The target is a head GIN domain-containing protein from Robertkochia, and the sequence used here may be a single domain of it. The binding site lies mostly on beta strands, where a small hydrophobic patch sits among polar and acidic side chains.

Target sequence: MKNFMLAGIALLSLNLGHAQWWGGEKVKGNGEMTSKTVSTEPYDKVSVAGSFQVFLTEGSEGMISIDAESNLIPHIEVEAKNGKLKIGTEDGYDLRPSSGKKITIRVPVEELSEVSLAGSGDLVSETVLKGDHVEFNLAGSGDMSIKTDAKKVAANLAGSGDINLEGAAEWLDCNIAGSGDIDAYNLKAMDVEANIAGSGDVMVTCNGQLNANIVGSGDVIYQGEPSKEKSSSLGSGDIKKRTR

The binder is a nanobody (VHH) that starts as: QVQLVETGGGLVQTGGSLRLSCKASGRTSSTKSMGWFRQAPGKERDFVAKILVSHGITTYADSVKGRFTISRDNASNMVYLLMNNLKPEDTAVYYCAASLKLFTGPFREELYAYWGQGTQVTVSS

The two are predicted to dock like this:
Amino acid sequence: MKNFMLAGIALLSLNLGHAQWWGGEKVKGNGEMTSKTVSTEPYDKVSVAGSFQVFLTEGSEGMISIDAESNLIPHIEVEAKNGKLKIGTEDGYDLRPSSGKKITIRVPVEELSEVSLAGSGDLVSETVLKGDHVEFNLAGSGDMSIKTDAKKVAANLAGSGDINLEGAAEWLDCNIAGSGDIDAYNLKAMDVEANIAGSGDVMVTCNGQLNANIVGSGDVIYQGEPSKEKSSSLGSGDIKKRTR
Amino acid sequence: QVQLVETGGGLVQTGGSLRLSCKASGRTSSTKSMGWFRQAPGKERDFVAKILVSHGITTYADSVKGRFTISRDNASNMVYLLMNNLKPEDTAVYYCAASLKLFTGPFREELYAYWGQGTQVTVSS
Repeated sequence: MKNFMLAGIALLSLNLGHAQWWGGEKVKGNGEMTSKTVSTEPYDKVSVAGSFQVFLTEGSEGMISIDAESNLIPHIEVEAKNGKLKIGTEDGYDLRPSSGKKITIRVPVEELSEVSLAGSGDLVSETVLKGDHVEFNLAGSGDMSIKTDAKKVAANLAGSGDINLEGAAEWLDCNIAGSGDIDAYNLKAMDVEANIAGSGDVMVTCNGQLNANIVGSGDVIYQGEPSKEKSSSLGSGDIKKRTR
Repeated sequence: QVQLVETGGGLVQTGGSLRLSCKASGRTSSTKSMGWFRQAPGKERDFVAKILVSHGITTYADSVKGRFTISRDNASNMVYLLMNNLKPEDTAVYYCAASLKLFTGPFREELYAYWGQGTQVTVSS
């Protein structure tokens, strides 16, 4: 029996059910921007839920900076427990910044094993994220843009948002459930596994073994010189070499 | 669809200044990055500057660092390029462009899905 790695995609699909949560009391921003710093315990996992603009920054862990309209800030929850930093909106509230205003959160990081984003916000790394195994999880319509240098990198995407990866990895594992894209052309990888369920695309650089599996109409597009290529497609999607 | 219209080009002497403006309209809420590119006659299109819409991070080509400033007004969907200390080699058609992709890394022209018609900037000796 061929070993298709669809189990990870099913788990991402279960997490999508938790991303359909908003219908609370709307709080419109008052136009008065202010800053708040929240002290936390150390963390190696970062989880963000909401429509926030998140920066992962260089610096000492545990000093989280929030820039937002003053009446929105009390509804933004920040807590680190058991090595996991959670950032979200207080239950029952739906935050609506004024036109041209954003909720911006700066999270200093040292070592990471996991970054998770749920909802419609955007997350960027301002520094190169390092670790042995670093996992990037995106559920919803938001986006991630990540610079990383790690031994193993996993990118898991459920929904319509996009993950952009840059840097280096010995092993890259990309999983899509939905229509969003994983763009890792600028991540130099040796071994790559790419699994798609849906219509989203995976774009990679691979110089070792490439294992690509598609169910649906999404494509796996690769560059580099893979030493071995194993592929499977059920539907109209293709595994193909980049022609640019 | 996103429509981009540039204004502010013209003729200026060496050492002068110009400010280019780009109005974005249509389905602009999905735009993640905006930038300026330029093309001199017979040359390939070159990157000038970009700005991440939500994060405000800016990136410049080495040839314009310290002389050009990109900025954005989120409320009006306007992007500006302030060009100071202009040189004859800055002569080109300047294009505003927009990307639906969030990226902080090196310039990648293929990520820009929408382009303006361009505005001519001519720097005389």

All structures and binding effects described here are computed, and none is measured. Residues are numbered sequentially along each chain, without an antibody numbering scheme.

In the starting model, the binder's His55 and Ile57 (CDR2) rest against target Phe55, and its Leu102 (CDR3) lies over target Val124 and nearby strand residues. Binder Lys32, Lys101 and Arg108 form salt bridges with target aspartates, and binder Glu110 pairs with target Arg242. Each mutant carries one change to the binder and is compared with the parent, meaning the best design so far.

What does His55Val do in CDR2?

Result: The mutant ranks far worse, and the parent is kept. His55 lies against target Gln53, Phe55, Asp122 and Val124 and hydrogen-bonds to the backbone of target Val54. With valine, the nanobody cannot be placed reliably on the target. A short, branched side chain probably cannot span the surface that the ring covers.

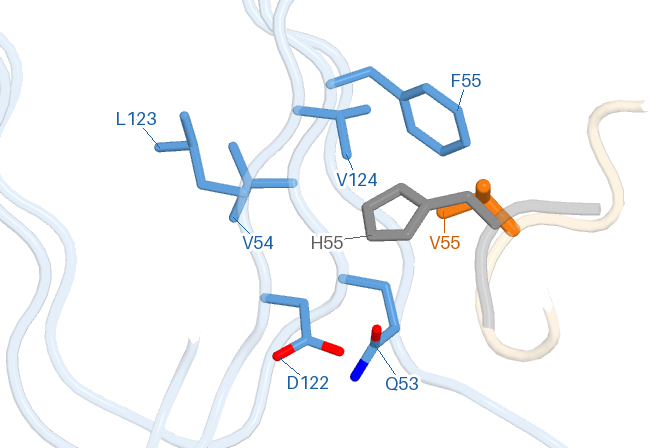
His55Val is overlaid on the parent's pose, with the old side chain in gray, the new one in orange, and target residues including Gln53, Phe55 and Val124 in blue. Each close-up shows one of several predicted models, with close polar atoms joined by dashes; only those that persist from model to model count as bonds in the text.

How does Leu52Ala, also in CDR2, fare?

Result: This change is predicted to be strongly deleterious and is dropped. Leu52 only grazes target Val124, yet the mutant has no dependable binding arrangement. So slight a contact does not explain the loss, and the leucine may instead support the shape of the binder's loops.

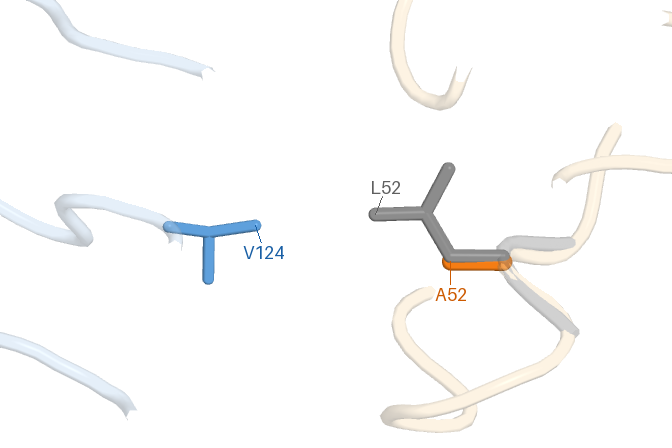
Leu52Ala is overlaid on the parent's pose beside target Val124.

What happens with Leu102Trp in CDR3?

Result: It ranks far worse, so leucine stays. Leu102 nestles among target Asp122, Val124, Asp143, Met144 and Ser145, whereas the tryptophan mutant's placement is uncertain. The large, rigid indole may not fit a space that suits leucine.

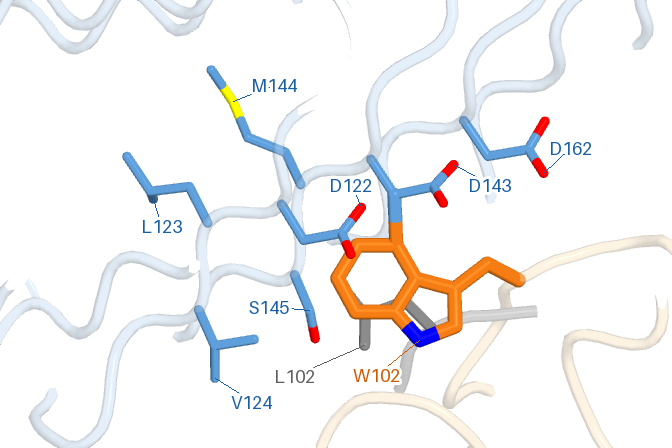
Leu102Trp is shown with target Asp122, Val124, Asp143, Met144 and Ser145.

What is the effect of Thr104Asn in CDR3?

Result: The change is predicted to be strongly beneficial, and this mutant becomes the parent. Thr104 touches target Val124 and hydrogen-bonds to target Ser145 through both its side chain and its backbone. Asparagine keeps the Val124 contact and the backbone bond, but its side chain now bonds to the backbone of target Ser125. The longer amide seems to reach a better partner, tying the loop to another strand.

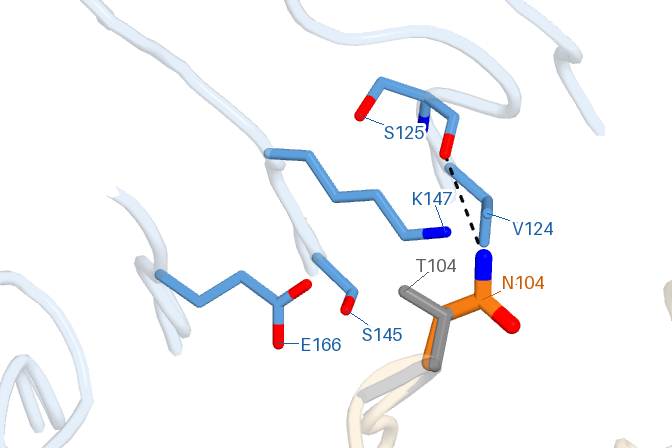
Thr104Asn is shown with target Val124, Ser125 and Ser145.

How does Phe103Gln, next door in CDR3, compare?

Result: It ranks better and is carried forward along with Asn104. The phenylalanine only brushes target Ser145 and Asn164, while glutamine settles against Asn164 and hydrogen-bonds to target Glu166. This part of the target is polar, so an amide that can donate a hydrogen bond plausibly suits it better than a nonpolar ring.

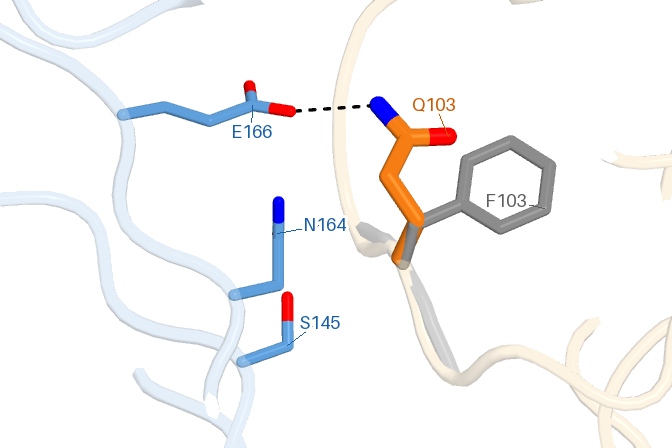
Phe103Gln appears beside target Ser145, Asn164 and Glu166.

What does Ser54Lys do in CDR2?

Result: The mutant ranks far worse and is set aside. Ser54 hydrogen-bonds to target Gln53 and touches both it and target Lys102. Lysine still touches Gln53 and gains a salt bridge to target Asp122, but loses the hydrogen bond and the Lys102 contact. One possible cost is crowding of positive charge, since target Lys102 is close and binder Lys32 already pairs with Asp122.

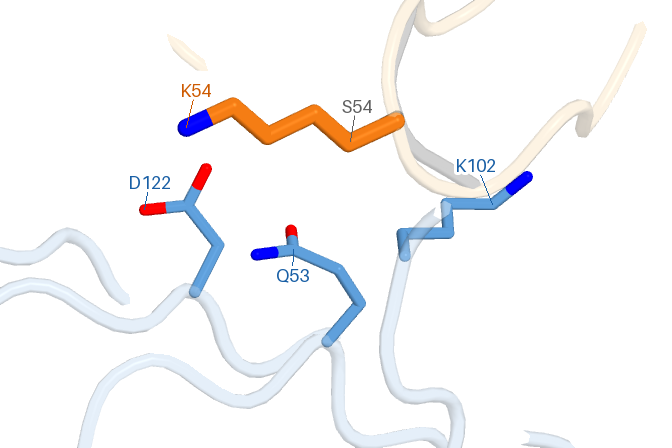
Ser54Lys is shown with target Gln53, Lys102 and Asp122.

How does Arg108Lys in CDR3 fare?

Result: A strongly deleterious effect is predicted, and arginine is retained. Arg108 forms a salt bridge with target Asp183 while sitting near the positive charge of target Arg242. Lysine keeps that bridge, is no longer close to Arg242 and touches target Asn186. These contacts do not account for the loss, though it suggests that charge alone is not enough here.

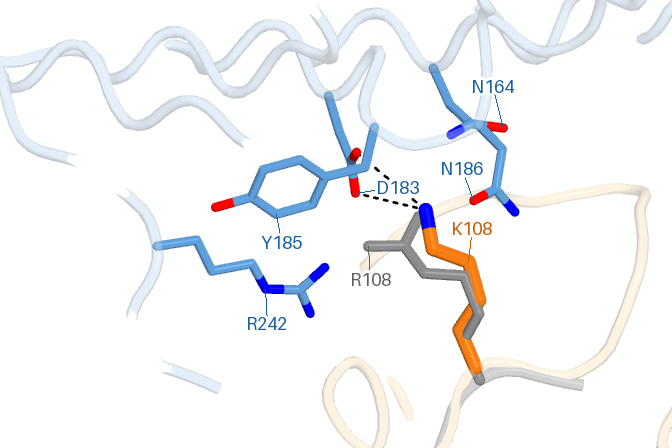
Arg108Lys is drawn with target Asp183, Tyr185, Asn186 and Arg242.

What follows from Leu111Thr in CDR3?

Result: It ranks far worse, leaving the parent unchanged. Leu111 has only a glancing contact with target Asp183, and threonine makes no consistent contact at all. The hydrogen bond from binder Gln103 to target Glu166 also disappears, which suggests that the leucine helps position other parts of CDR3.

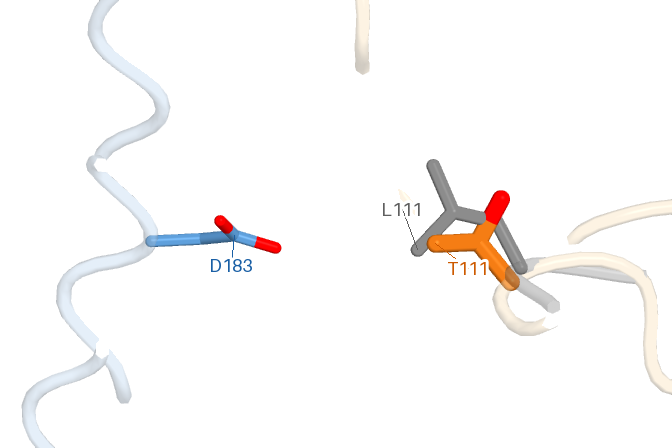
Leu111Thr is shown near target Asp183.

What is the effect of His55Tyr in CDR2?

Result: The change is predicted to be about neutral, so the parent keeps histidine. Tyrosine preserves the contacts with target Phe55, Asp122 and Val124 and the hydrogen bond to the target's Val54 backbone. It adds packing against target Gln53 and Val54 and a bond to the Asp122 backbone, while binder Ser54 stops packing against Gln53. The gains may be offset by that loss, or by the cost of removing water from the hydroxyl.

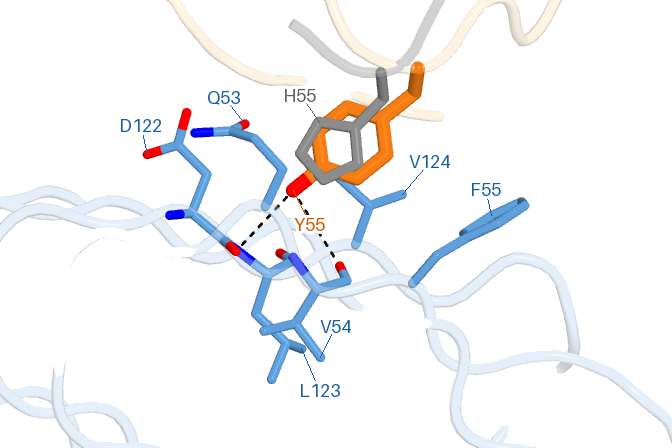
His55Tyr appears with target Gln53, Val54, Phe55, Asp122 and Val124.

What happens with Leu102Arg in CDR3?

Result: This mutant ranks far worse and is discarded. Leucine's packing around target Val124 and Met144 gives way to a complex that cannot be modelled with confidence. Although target Asp122 and Asp143 border the spot, the arginine and tryptophan results together suggest that it favors a compact, nonpolar side chain.

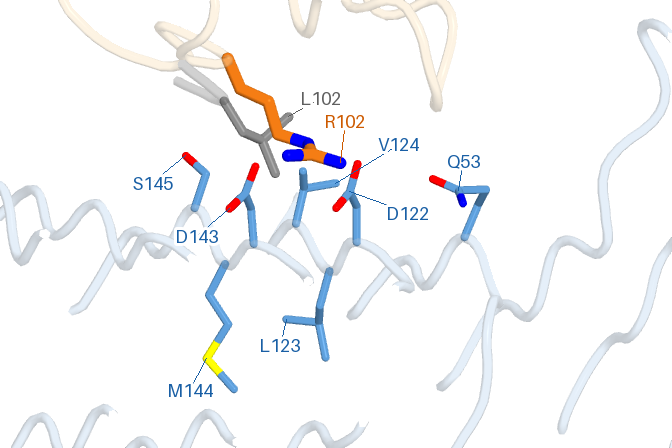
Leu102Arg is overlaid on the parent's pose among target Asp122, Val124, Asp143 and Met144.

How does Leu52Ile in CDR2 compare?

Result: It is predicted to be strongly deleterious, and Leu52 remains. The parent's leucine makes only a light contact with target Val124, but with isoleucine no reliable placement emerges. Isoleucine matches leucine in size and branches closer to the backbone, so side-chain shape may matter here, perhaps for packing within the nanobody.

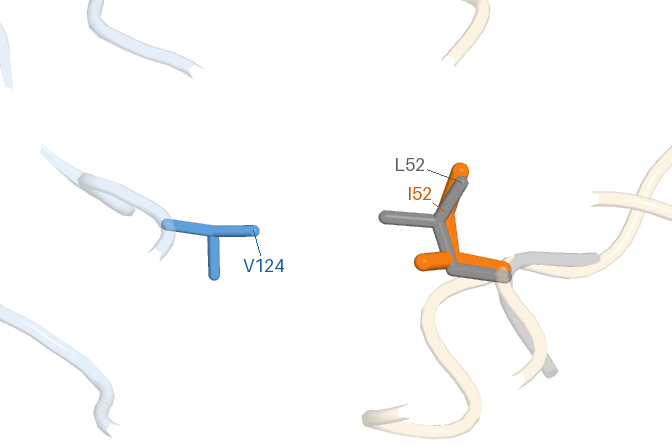
Leu52Ile is overlaid on the parent's pose next to target Val124.

What does Asn104Gly do in CDR3?

Result: The mutant ranks far worse, so asparagine is kept. Asn104 hydrogen-bonds to the backbone of target Ser125 and, through its own backbone, to target Ser145. With glycine, the binding arrangement becomes uncertain. Removing the side chain rules out its bond to Ser125 and probably makes the loop more flexible.

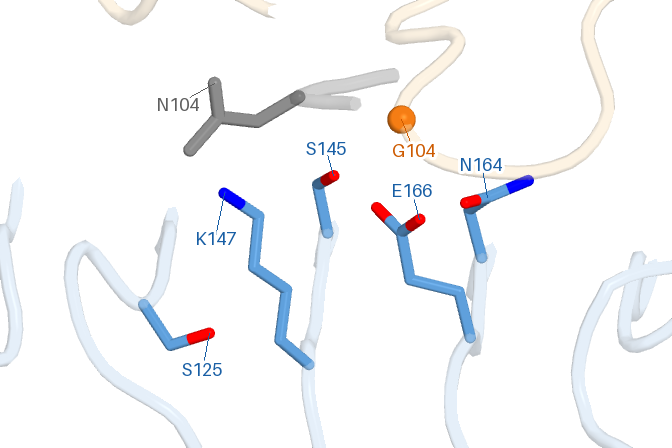
Asn104Gly is shown with target Ser125, Ser145 and Lys147.

How does Arg108Phe in CDR3 fare?

Result: Phenylalanine is predicted to be strongly deleterious here and is not adopted. It cannot replace arginine's salt bridge to target Asp183, and the mutant finds no convincing position on the target. Taken with the lysine result, this suggests a need for both the charge and the reach or shape of arginine's guanidinium group.

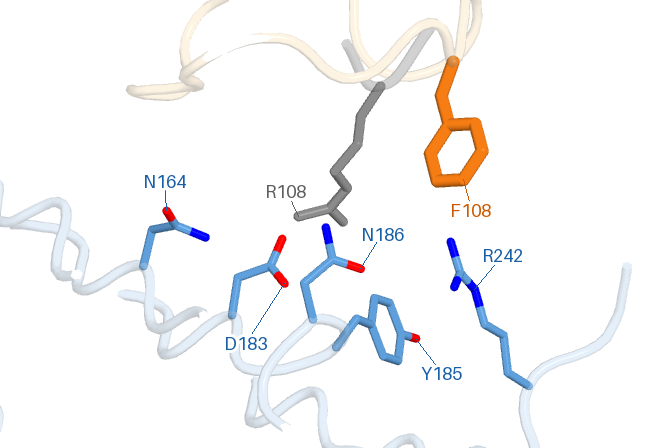
Arg108Phe is overlaid on the parent's pose with target Asp183, Tyr185 and Arg242.

What follows from Pro106Arg in CDR3?

Result: It ranks far worse, and the parent stands. Pro106 just skims target Glu166. Arginine could in principle pair with that glutamate, but the mutant yields no trustworthy model of the complex. Proline restricts the backbone, so its value may lie in holding the loop's shape.

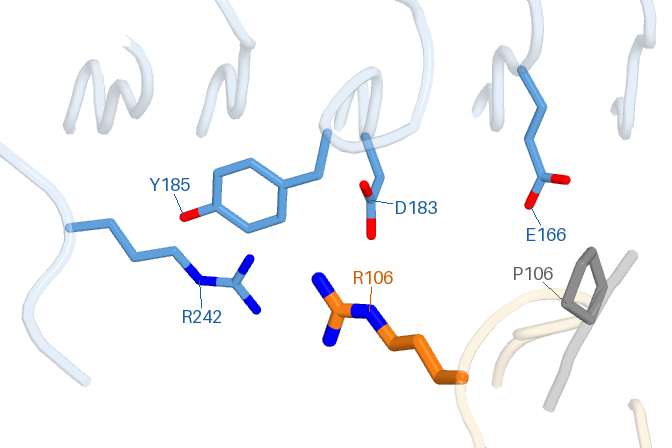
Pro106Arg is overlaid on the parent's pose near target Glu166, Asp183, Tyr185 and Arg242.

What happens with His55Phe in CDR2?

Result: The change is predicted to be beneficial, and the mutant becomes the parent. The new ring gives up histidine's hydrogen bond to the target's Val54 backbone. It keeps the contacts with target Phe55, Asp122 and Val124 and extends its packing to target Gln53, Val54 and Leu123. Elsewhere, binder Gln103 now also rests against target Glu166. Compared across valine, histidine, tyrosine and phenylalanine, this partly hydrophobic patch seems to value a broad, nonpolar ring more than hydrogen bonds.

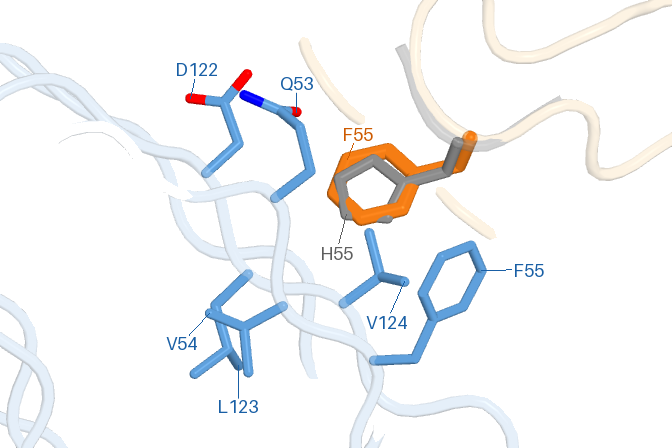
His55Phe is shown with target Gln53, Val54, Phe55, Asp122, Leu123 and Val124.

What is the effect of Gly105Arg in CDR3?

Result: The mutant ranks far worse and is dropped. Gly105 makes only marginal contact with target Glu166, and with arginine the nanobody has no well-defined placement. The loop may need glycine's backbone freedom, or it may lack room for a large side chain.

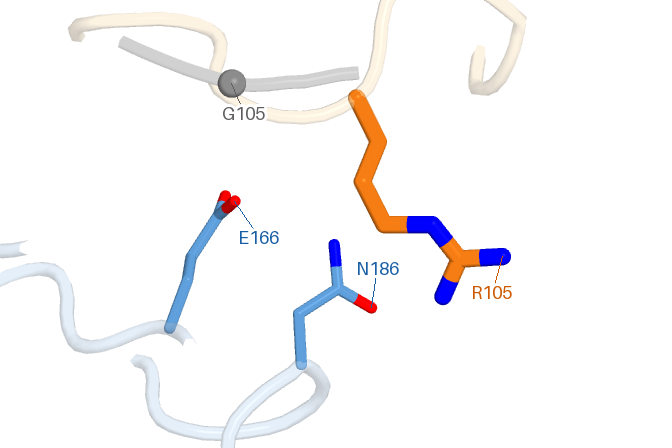
Gly105Arg is overlaid on the parent's pose beside target Glu166 and Asn186.

How does Leu111Ser in CDR3 compare?

Result: It is predicted to be strongly deleterious, so leucine stays. The faint contact with target Asp183 is lost, and serine forms no lasting contact of its own. Binder Gln103 loses its packing and hydrogen bond with target Glu166 and bonds to Asp183 instead, while binder Asn104 gains contact with target Val124. As with threonine, a small polar residue at position 111 appears to disturb the loop and pull Gln103 away from its partner.

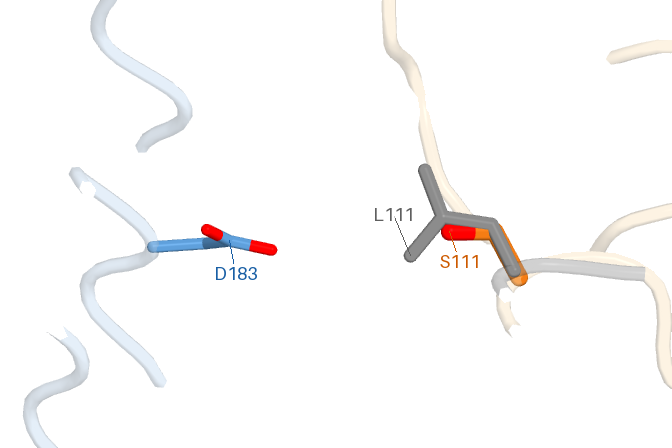
Leu111Ser is drawn near target Asp183.

The best design overall carries His55Phe, Phe103Gln and Thr104Asn. It ranks far better than the starting nanobody, and its interface is predicted with confidence.

Its sequence is: QVQLVETGGGLVQTGGSLRLSCKASGRTSSTKSMGWFRQAPGKERDFVAKILVSFGITTYADSVKGRFTISRDNASNMVYLLMNNLKPEDTAVYYCAASLKLQNGPFREELYAYWGQGTQVTVSS

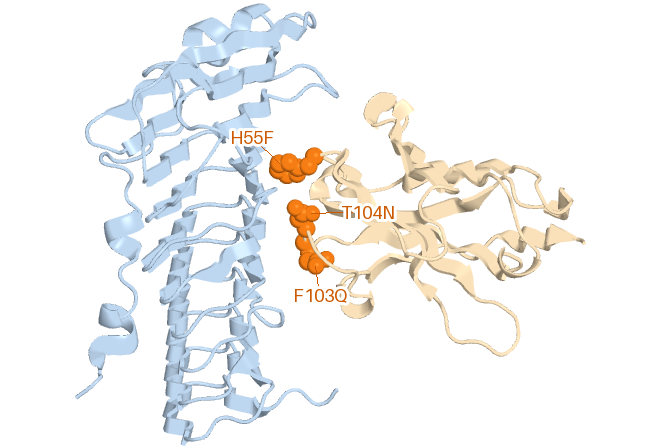
The whole final complex is shown with the target in pale blue, the binder in pale orange, and the side chains changed by His55Phe, Phe103Gln and Thr104Asn as orange spheres.

For this target, the predictions favor a nonpolar center supported by well-placed polar groups. At the center, binder position 55 does best with an aromatic ring, with phenylalanine ahead of tyrosine and histidine, and position 102 does best with leucine. Both cover target Val124, while binder Ile57 lies against target Phe55. On the polar strands, amides are favored: binder Asn104 reaches the backbone of target Ser125, and binder Gln103 bonds to target Glu166.

Salt bridges complete the modelled interface. Binder Arg108 pairs with target Asp183, and neither lysine nor phenylalanine substitutes for it. Binder Lys32 pairs with target Asp122 and Asp143, binder Lys101 with target Asp162 and Asp181, and binder Glu110 with target Arg242, although no mutant tests these positions.

The predictions argue against adding positive charge simply because the site is acidic, since lysine at binder position 54 and arginine at 102, 105 or 106 all rank far worse. They also disfavor valine at 55, tryptophan at 102 and glycine at 104. They favor keeping binder Leu52, Gly105, Pro106 and Leu111, which make little contact with the target but probably hold the binding loops in shape.